Scientist: The target is a ribosomal protein L7/L12 C-terminal domain-containing protein from Kangiella.

Its sequence is: MSKETMSEGTHKVVLKGYGDLDKGKYYIEHALAELFGVDDKVAKKLLELSEEEPRTVKKGVDSKTAERYLKALKDTGAKGEVIDTRFDFSSLSLE

The starting minibinder is: QSLASLLAVRRMKMRAKRNVMLLVRNKMSPATIRLVKRQTRRIAKKYTKSELQEVVNFLDEMKENNPELKKAVDAVEDVVVEELVQAPN

Modelled complex:
């Protein structure tokens, strides 16, 4: 009980590519760039990468913080997911 | 900005270039890709957003000037971009 549930959050947020393209790719890229504090080209690169495989954009947070990040991410028009790293079955598939 | 930051950026650029060439030399073998990505990630965690942005710009320039290196540059750049997003300002 001492360390396993306390100091570091167990959740991460992953980016999963462009979501609702009604806003247009450039709007999503720019909004994500503003959210992450990066150039638009970096946001574009990250979005393209995350369409191939989910990419971690925040980790080590509690569930509440992770959901706030996910909402902010989705508001840009991108897709995302909160993952509880204690139950991350991708490691069981021996990536 | 600071001299230390300028030298750190140059060191990261040199390491990134070395890792690109290692991938090329080893023909993008899966083992080399895993090694390069792990090493690049470990190094990149030591840098700020602005410093990593400069490294991304350098890698983009390398790719533009050397299209045959695109796959190797992309493999390294992908990791730098992931770490840049999470880096401190």
């Amino acid at each position: 009980m001492s360390k396993e549930t306390m100091s570091e959050g167990t959740h991460k947020v992953v980016l999963k590519g462009y979501g609702d393209l009604d806003k247009g790719k450039y709007y999503i890229e720019h909004a994500l760039a503003e959210l992450f504090g990066v150039d638009d080209k970096v946001a574009k690169k990250l979005l393209e990468l995350s369409e191939e495989e989910p990419r971690t954009v925040k980790k080590g947070v509690d569930s509440k913080t992770a959901e706030r990040y996910l909402k902010a991410l989705k508001d840009t028009g991108a897709k995302g997911e909160v993952i509880d790293t204690r139950f991350d079955f991708s490691s069981l598939s021996l990536e | 900005q600071s001299l230390a930051s300028l030298l750190a950026v140059r060191r990261m650029k040199m390491r990134a270039k070395r890792n690109v060439m290692l991938l090329v030399r080893n023909k993008m073998s899966p083992a080399t890709i895993r090694l390069v990505k792990r090493q690049t990630r470990r190094i990149a965690k030591k840098y700020t957003k602005s410093e990593l942005q400069e490294v991304v710009n350098f890698l983009d320039e390398m790719k533009e000037n050397n299209p045959e290196l695109k796959k190797a540059v992309d493999a390294v750049e992908d990791v730098v971009v992931e770490e840049l997003v999470q880096a401190p300002n």

How does it sit on the target?

Colleague: All structures and outcomes here are computational, predicted by a model rather than measured in an assay. Binder helix 4 lays V81, L84 and V85 on a hydrophobic patch formed by target F36, V38, V42, L46 and V57. Charged residues surround that patch: binder E82 forms a salt bridge with target R55, and binder D60, on helix 3, forms one with target K41. We compare each trial with the baseline, the best design so far.

Scientist: What does K45->R + V85->L do in the binder?

Colleague: The calculation strongly disfavors it, so the start remains the baseline. Binder K45, on helix 2, lies near target K59, and arginine keeps that like charge. Binder V85 rests against target F36, L46 and V57. With both mutations there is no reliable placement on the target, and this trial cannot separate their effects.

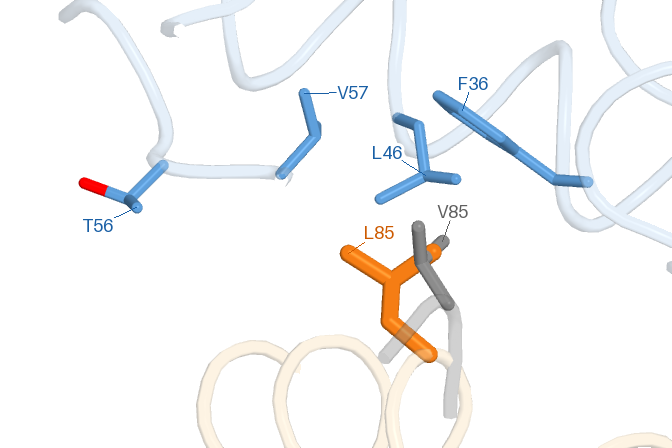
V85->L beside target F36, L46, T56 and V57, with the old side chain gray, the new one orange and target residues blue. Throughout, dashed lines are the polar contacts of just the one model drawn; the text follows the consensus of the predictions, so the two can differ.

Scientist: And K45->Q?

Colleague: That is favored and becomes the baseline. Glutamine makes no lasting target contact, so the likely benefit is removing a positive charge near target K59. Elsewhere, binder Q86 gains contact with target T56.

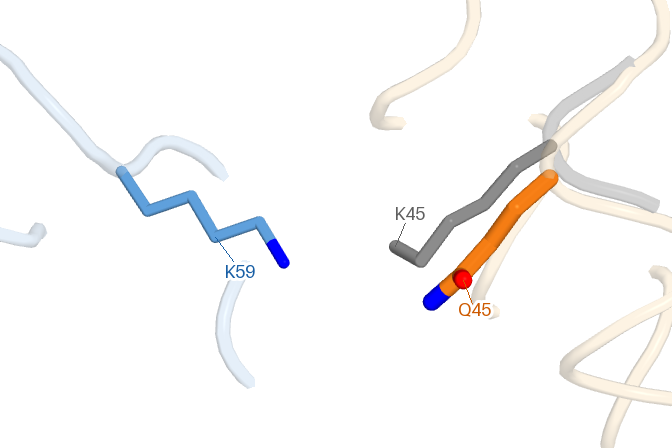
Binder K45->Q with target K59.

Scientist: How does E77->K fare?

Colleague: It is heavily disfavored. Binder E77, on helix 4, only grazes target K45 in this baseline, yet with lysine the prediction cannot settle on a complex. Putting a positive charge beside a target lysine probably causes repulsion.

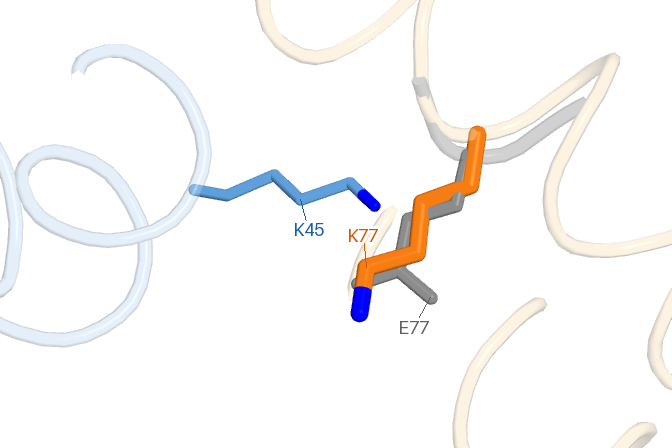
E77->K with target K45.

Scientist: What about V85->L alone?

Colleague: The calculation disfavors it by a wide margin. Valine nestles against target F36, L46 and V57, whereas leucine leaves the binder's position uncertain. Both are hydrophobic, which suggests that shape matters: the longer leucine may not fit where the compact valine does.

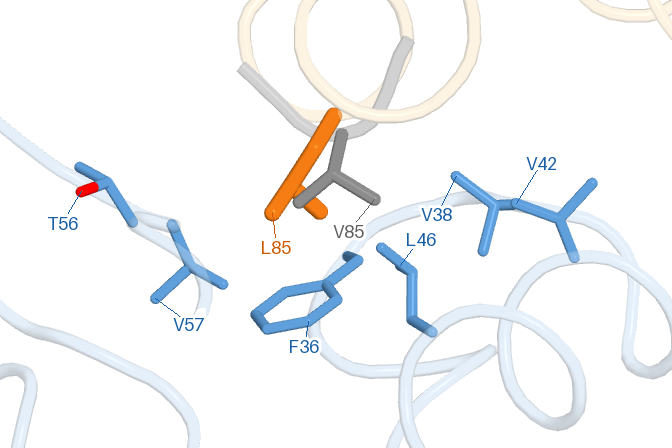
V85->L among target F36, V38, V42, L46, T56 and V57.

Scientist: What happens with E77->G + E82->A?

Colleague: The pair is strongly disfavored, and no dependable complex emerges. Alanine cannot reproduce binder E82's salt bridge to target R55. Glycine removes the acid near target K45 and may also loosen helix 4. Either mutation could be responsible.

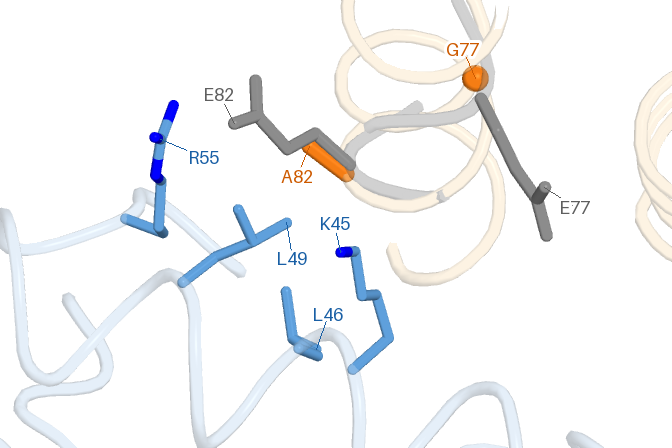
E77->G + E82->A with target K45, L46, L49 and R55.

Scientist: And L84->Y?

Colleague: It is sharply disfavored. Binder L84, on helix 4, lies against target V38 and V42, and the tyrosine variant cannot be placed with confidence. A larger ring with a polar tip presumably suits those small hydrophobic residues poorly.

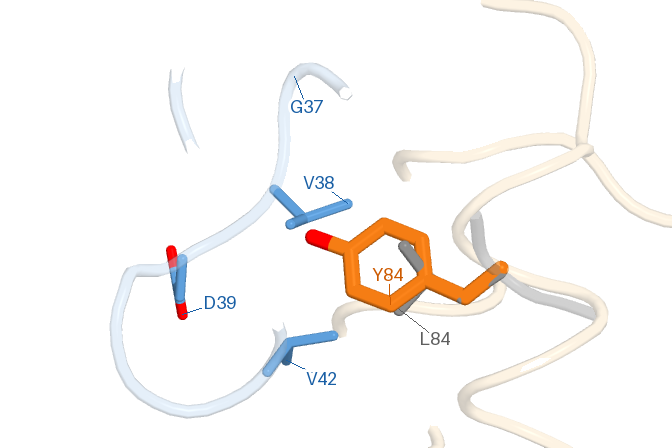
L84->Y beside target G37, V38, D39 and V42.

Scientist: What comes of Q53->S + A75->V?

Colleague: The calculation favors it, and both mutations join the baseline. On helix 3, binder Q53 lies against target D39 and hydrogen-bonds to it, while serine only brushes it. Binder position 75, on helix 4, has no persistent target contact before or after. The contacts do not explain the gain, and neither mutation can take the credit alone.

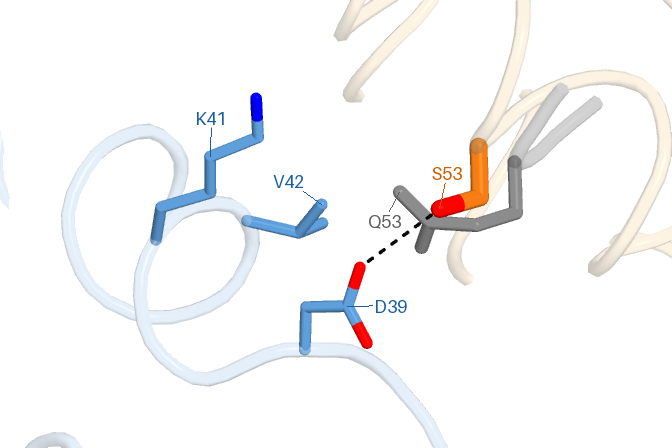
Q53->S with target D39, K41 and V42.

Scientist: How about E77->Y + Q86->G?

Colleague: That is strongly disfavored. In this baseline, binder E77 forms a salt bridge with target K45, while binder Q86 hydrogen-bonds to the backbone of target T56 and rests against T56 and V57. Tyrosine removes the charge and glycine the side chain. Either loss might explain why the variant has no trustworthy placement.

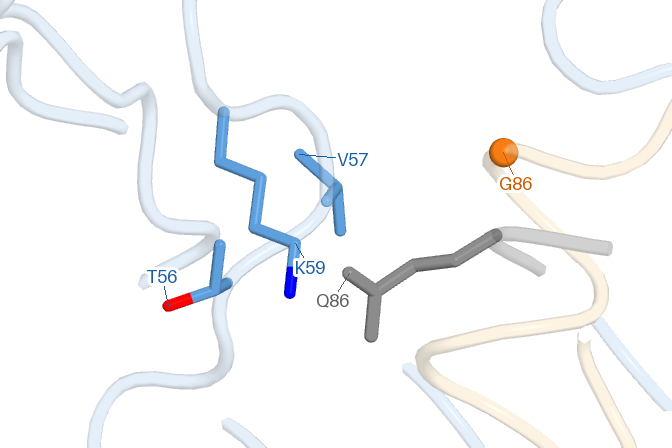
Q86->G with target T56, V57 and K59.

Scientist: What does A31->T + V81->L give?

Colleague: A heavily disfavored design. Binder position 31, on helix 2, makes no regular target contact either way. Leucine at 81 still meets target K45 and L46, but other contacts rearrange. Binder D60 loses its salt bridge to target K41, and binder D78 and E82 lose packing against target L49 and R55 respectively. Binder R41 also approaches the like-charged target K59. New contacts, including a salt bridge from binder D78 to target R55, apparently fail to compensate. Leucine's bulk may be the cause, though it is not tested alone.

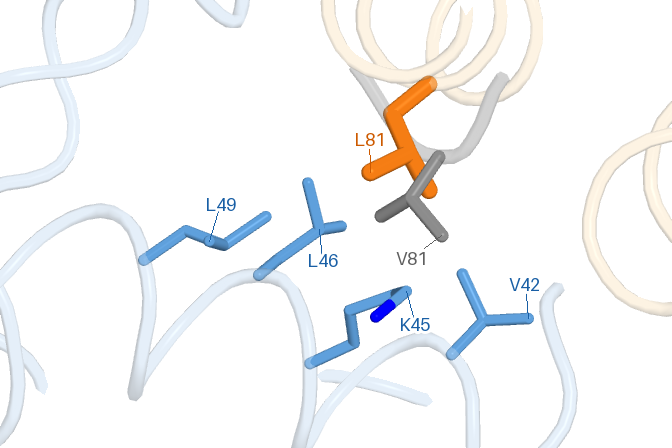
V81->L among target V42, K45, L46 and L49.

Scientist: And D78->E?

Colleague: The calculation strongly favors it, making it the new baseline. Aspartate at this helix 4 position touches target L49. Glutamate keeps that contact, and also lies against target R55 and forms a salt bridge with it. The extra methylene probably lets the same charge reach the arginine more comfortably.

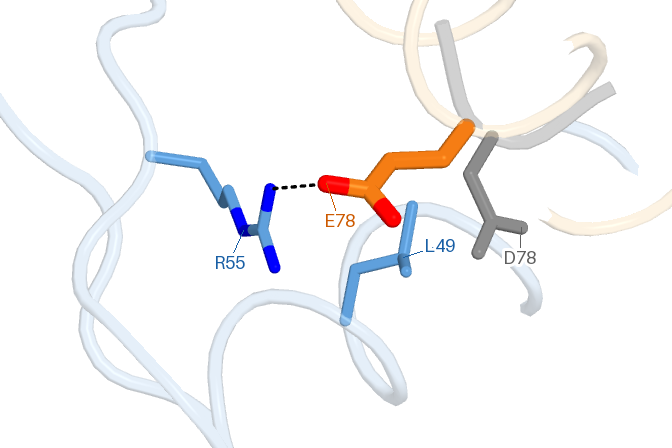
D78->E with target L49 and R55.

Scientist: What about K49->N + N57->Y?

Colleague: Together they are disfavored by a large margin. On helix 3, binder K49 hydrogen-bonds to the backbone of target F36, and binder N57 to target K41. The variant yields no convincing arrangement. Asparagine may be too short for the first bond, or tyrosine too bulky for the second.

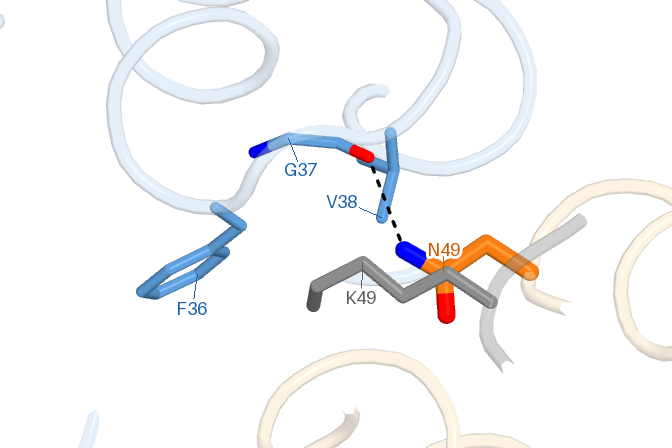
K49->N beside target F36, G37 and V38.

Scientist: How does N65->E do?

Colleague: The calculation is essentially indifferent, so the baseline keeps N65. Neither side chain at this helix 3 position holds a target contact, which suggests that extra negative charge does little without a partner.

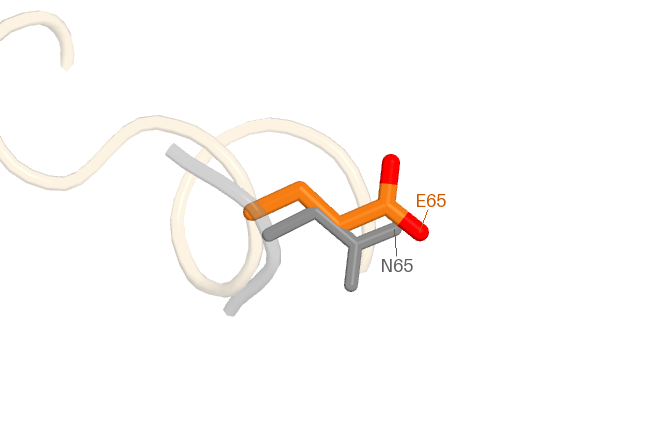
N65->E, with no target residue close enough to be drawn.

Scientist: And E78->N?

Colleague: It is disfavored. Asparagine still touches target L49 but gives up both the packing and the salt bridge with target R55, as one might expect of a shorter, neutral side chain.

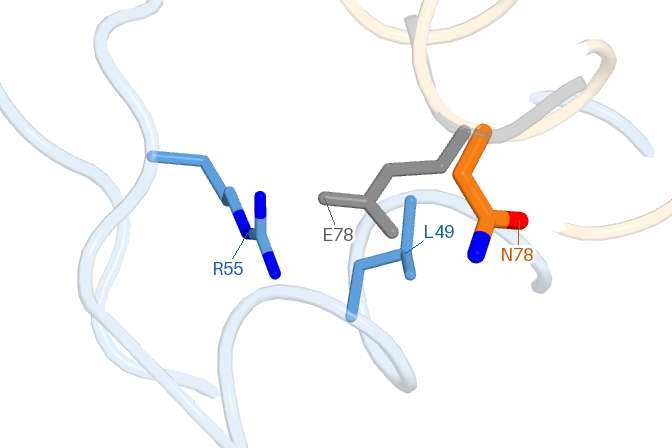
E78->N with target L49 and R55.

Scientist: What does E78->W do?

Colleague: The calculation disfavors it severely. Tryptophan replaces the flexible acid that meets target L49 and R55 with a large, uncharged ring system, and the binder's placement becomes uncertain. Since it fares worse than asparagine, its bulk may add to the cost of losing the charge.

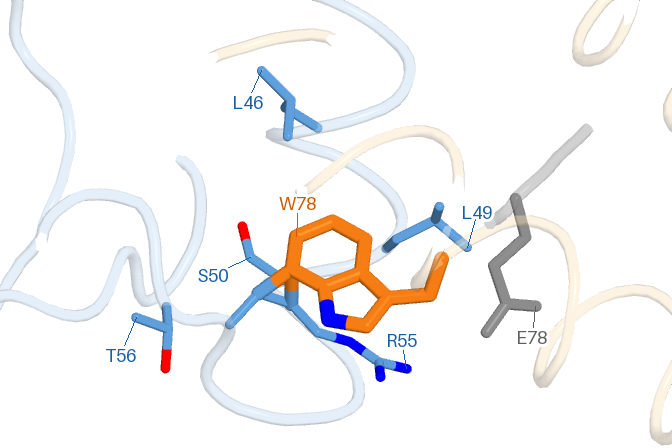
E78->W among target L46, L49, S50, R55 and T56.

Scientist: What happens with V56->K?

Colleague: It is strongly disfavored. Binder V56, on helix 3, rests against target K45, whereas lysine meets target V42 and the binder shifts. Binder N57 loses its hydrogen bond to target K41, and binder D60 loses its salt bridges to target K41 and K45. A positive charge beside those lysines plausibly pushes the helix out of position.

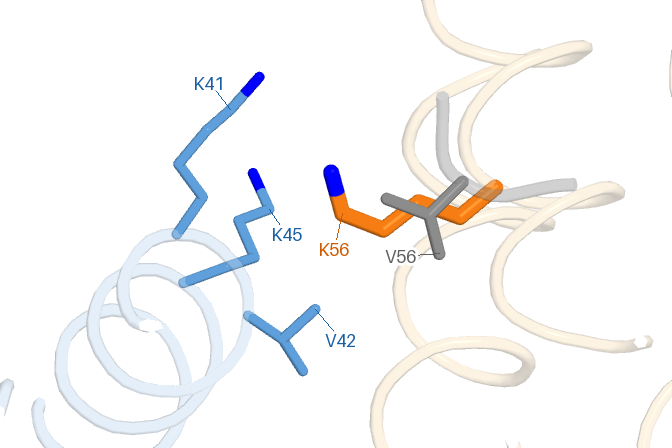
V56->K with target K41, V42 and K45.

Scientist: How about E77->Q + E82->Q?

Colleague: The calculation heavily disfavors that pair. Binder Q77 still lies against target K45, but without a salt bridge. Binder Q82 leaves target R55 and hydrogen-bonds to the backbone of target T56, while binder V81 gains contact with target L49. Glutamine is close to glutamate in size, so charge probably matters at one or both positions.

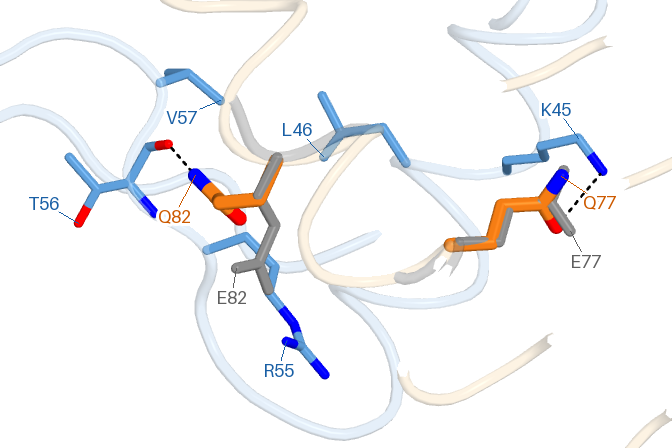
E77->Q + E82->Q with target K45, L46, R55, T56 and V57.

Scientist: And K49->L + E78->K?

Colleague: It is sharply disfavored, with no reliable complex predicted. Leucine's side chain cannot make binder K49's hydrogen bond to the backbone of target F36, and lysine at 78 would offer target R55 a like charge. Their separate costs are unknown.

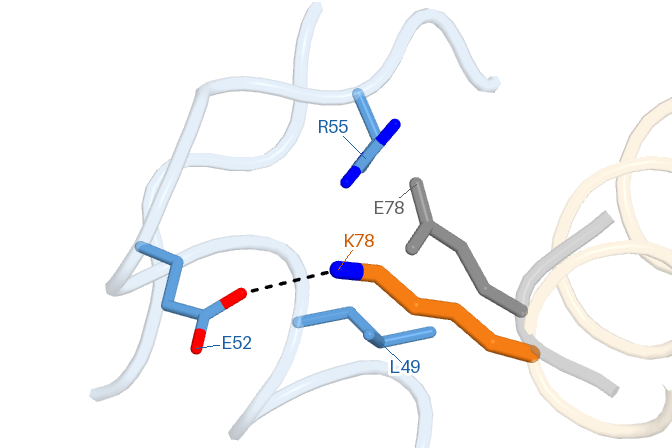
E78->K with target L49, E52 and R55.

Scientist: Which design comes out best overall?

Colleague: The one carrying K45->Q + Q53->S + A75->V + D78->E. It is strongly favored over the start and has a confidently predicted interface, in which binder S53 does hydrogen-bond to target D39.

Its sequence is: QSLASLLAVRRMKMRAKRNVMLLVRNKMSPATIRLVKRQTRRIAQKYTKSELSEVVNFLDEMKENNPELKKAVDVVEEVVVEELVQAPN

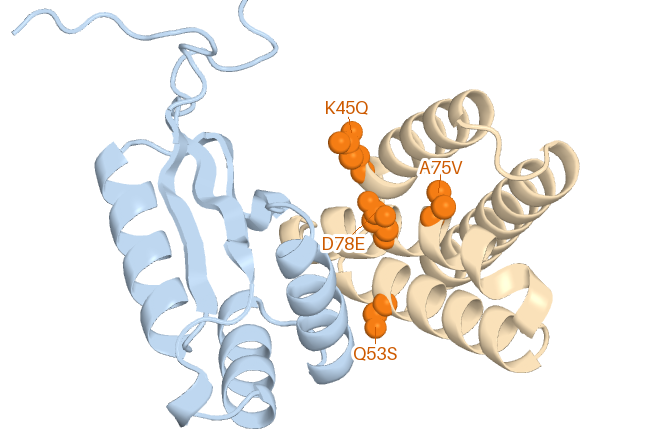
The whole final complex, with the target pale blue, the binder pale orange and side chains that differ from the start as orange spheres.

Scientist: So what does this target want from a binder?

Colleague: The predictions favor a closely fitted hydrophobic center bordered by acids. On binder helix 4, V81, L84 and V85 cover the hydrophobic patch, E77 pairs with target K45, and E78 and E82 pair with target R55. At 78, glutamate is preferred to the shorter aspartate. On binder helix 3, the small, nonpolar V56 rests against target K45, and D60 pairs with target K41 and K45. Binder K49, N57 and Q86 add hydrogen bonds, although none is tested alone.

The predictions argue against enlarging binder positions 84 and 85, and possibly 81, or stripping the acids from helix 4. They also favor keeping positive charge away from the target's basic residues, as seen at binder positions 45, 56 and 77.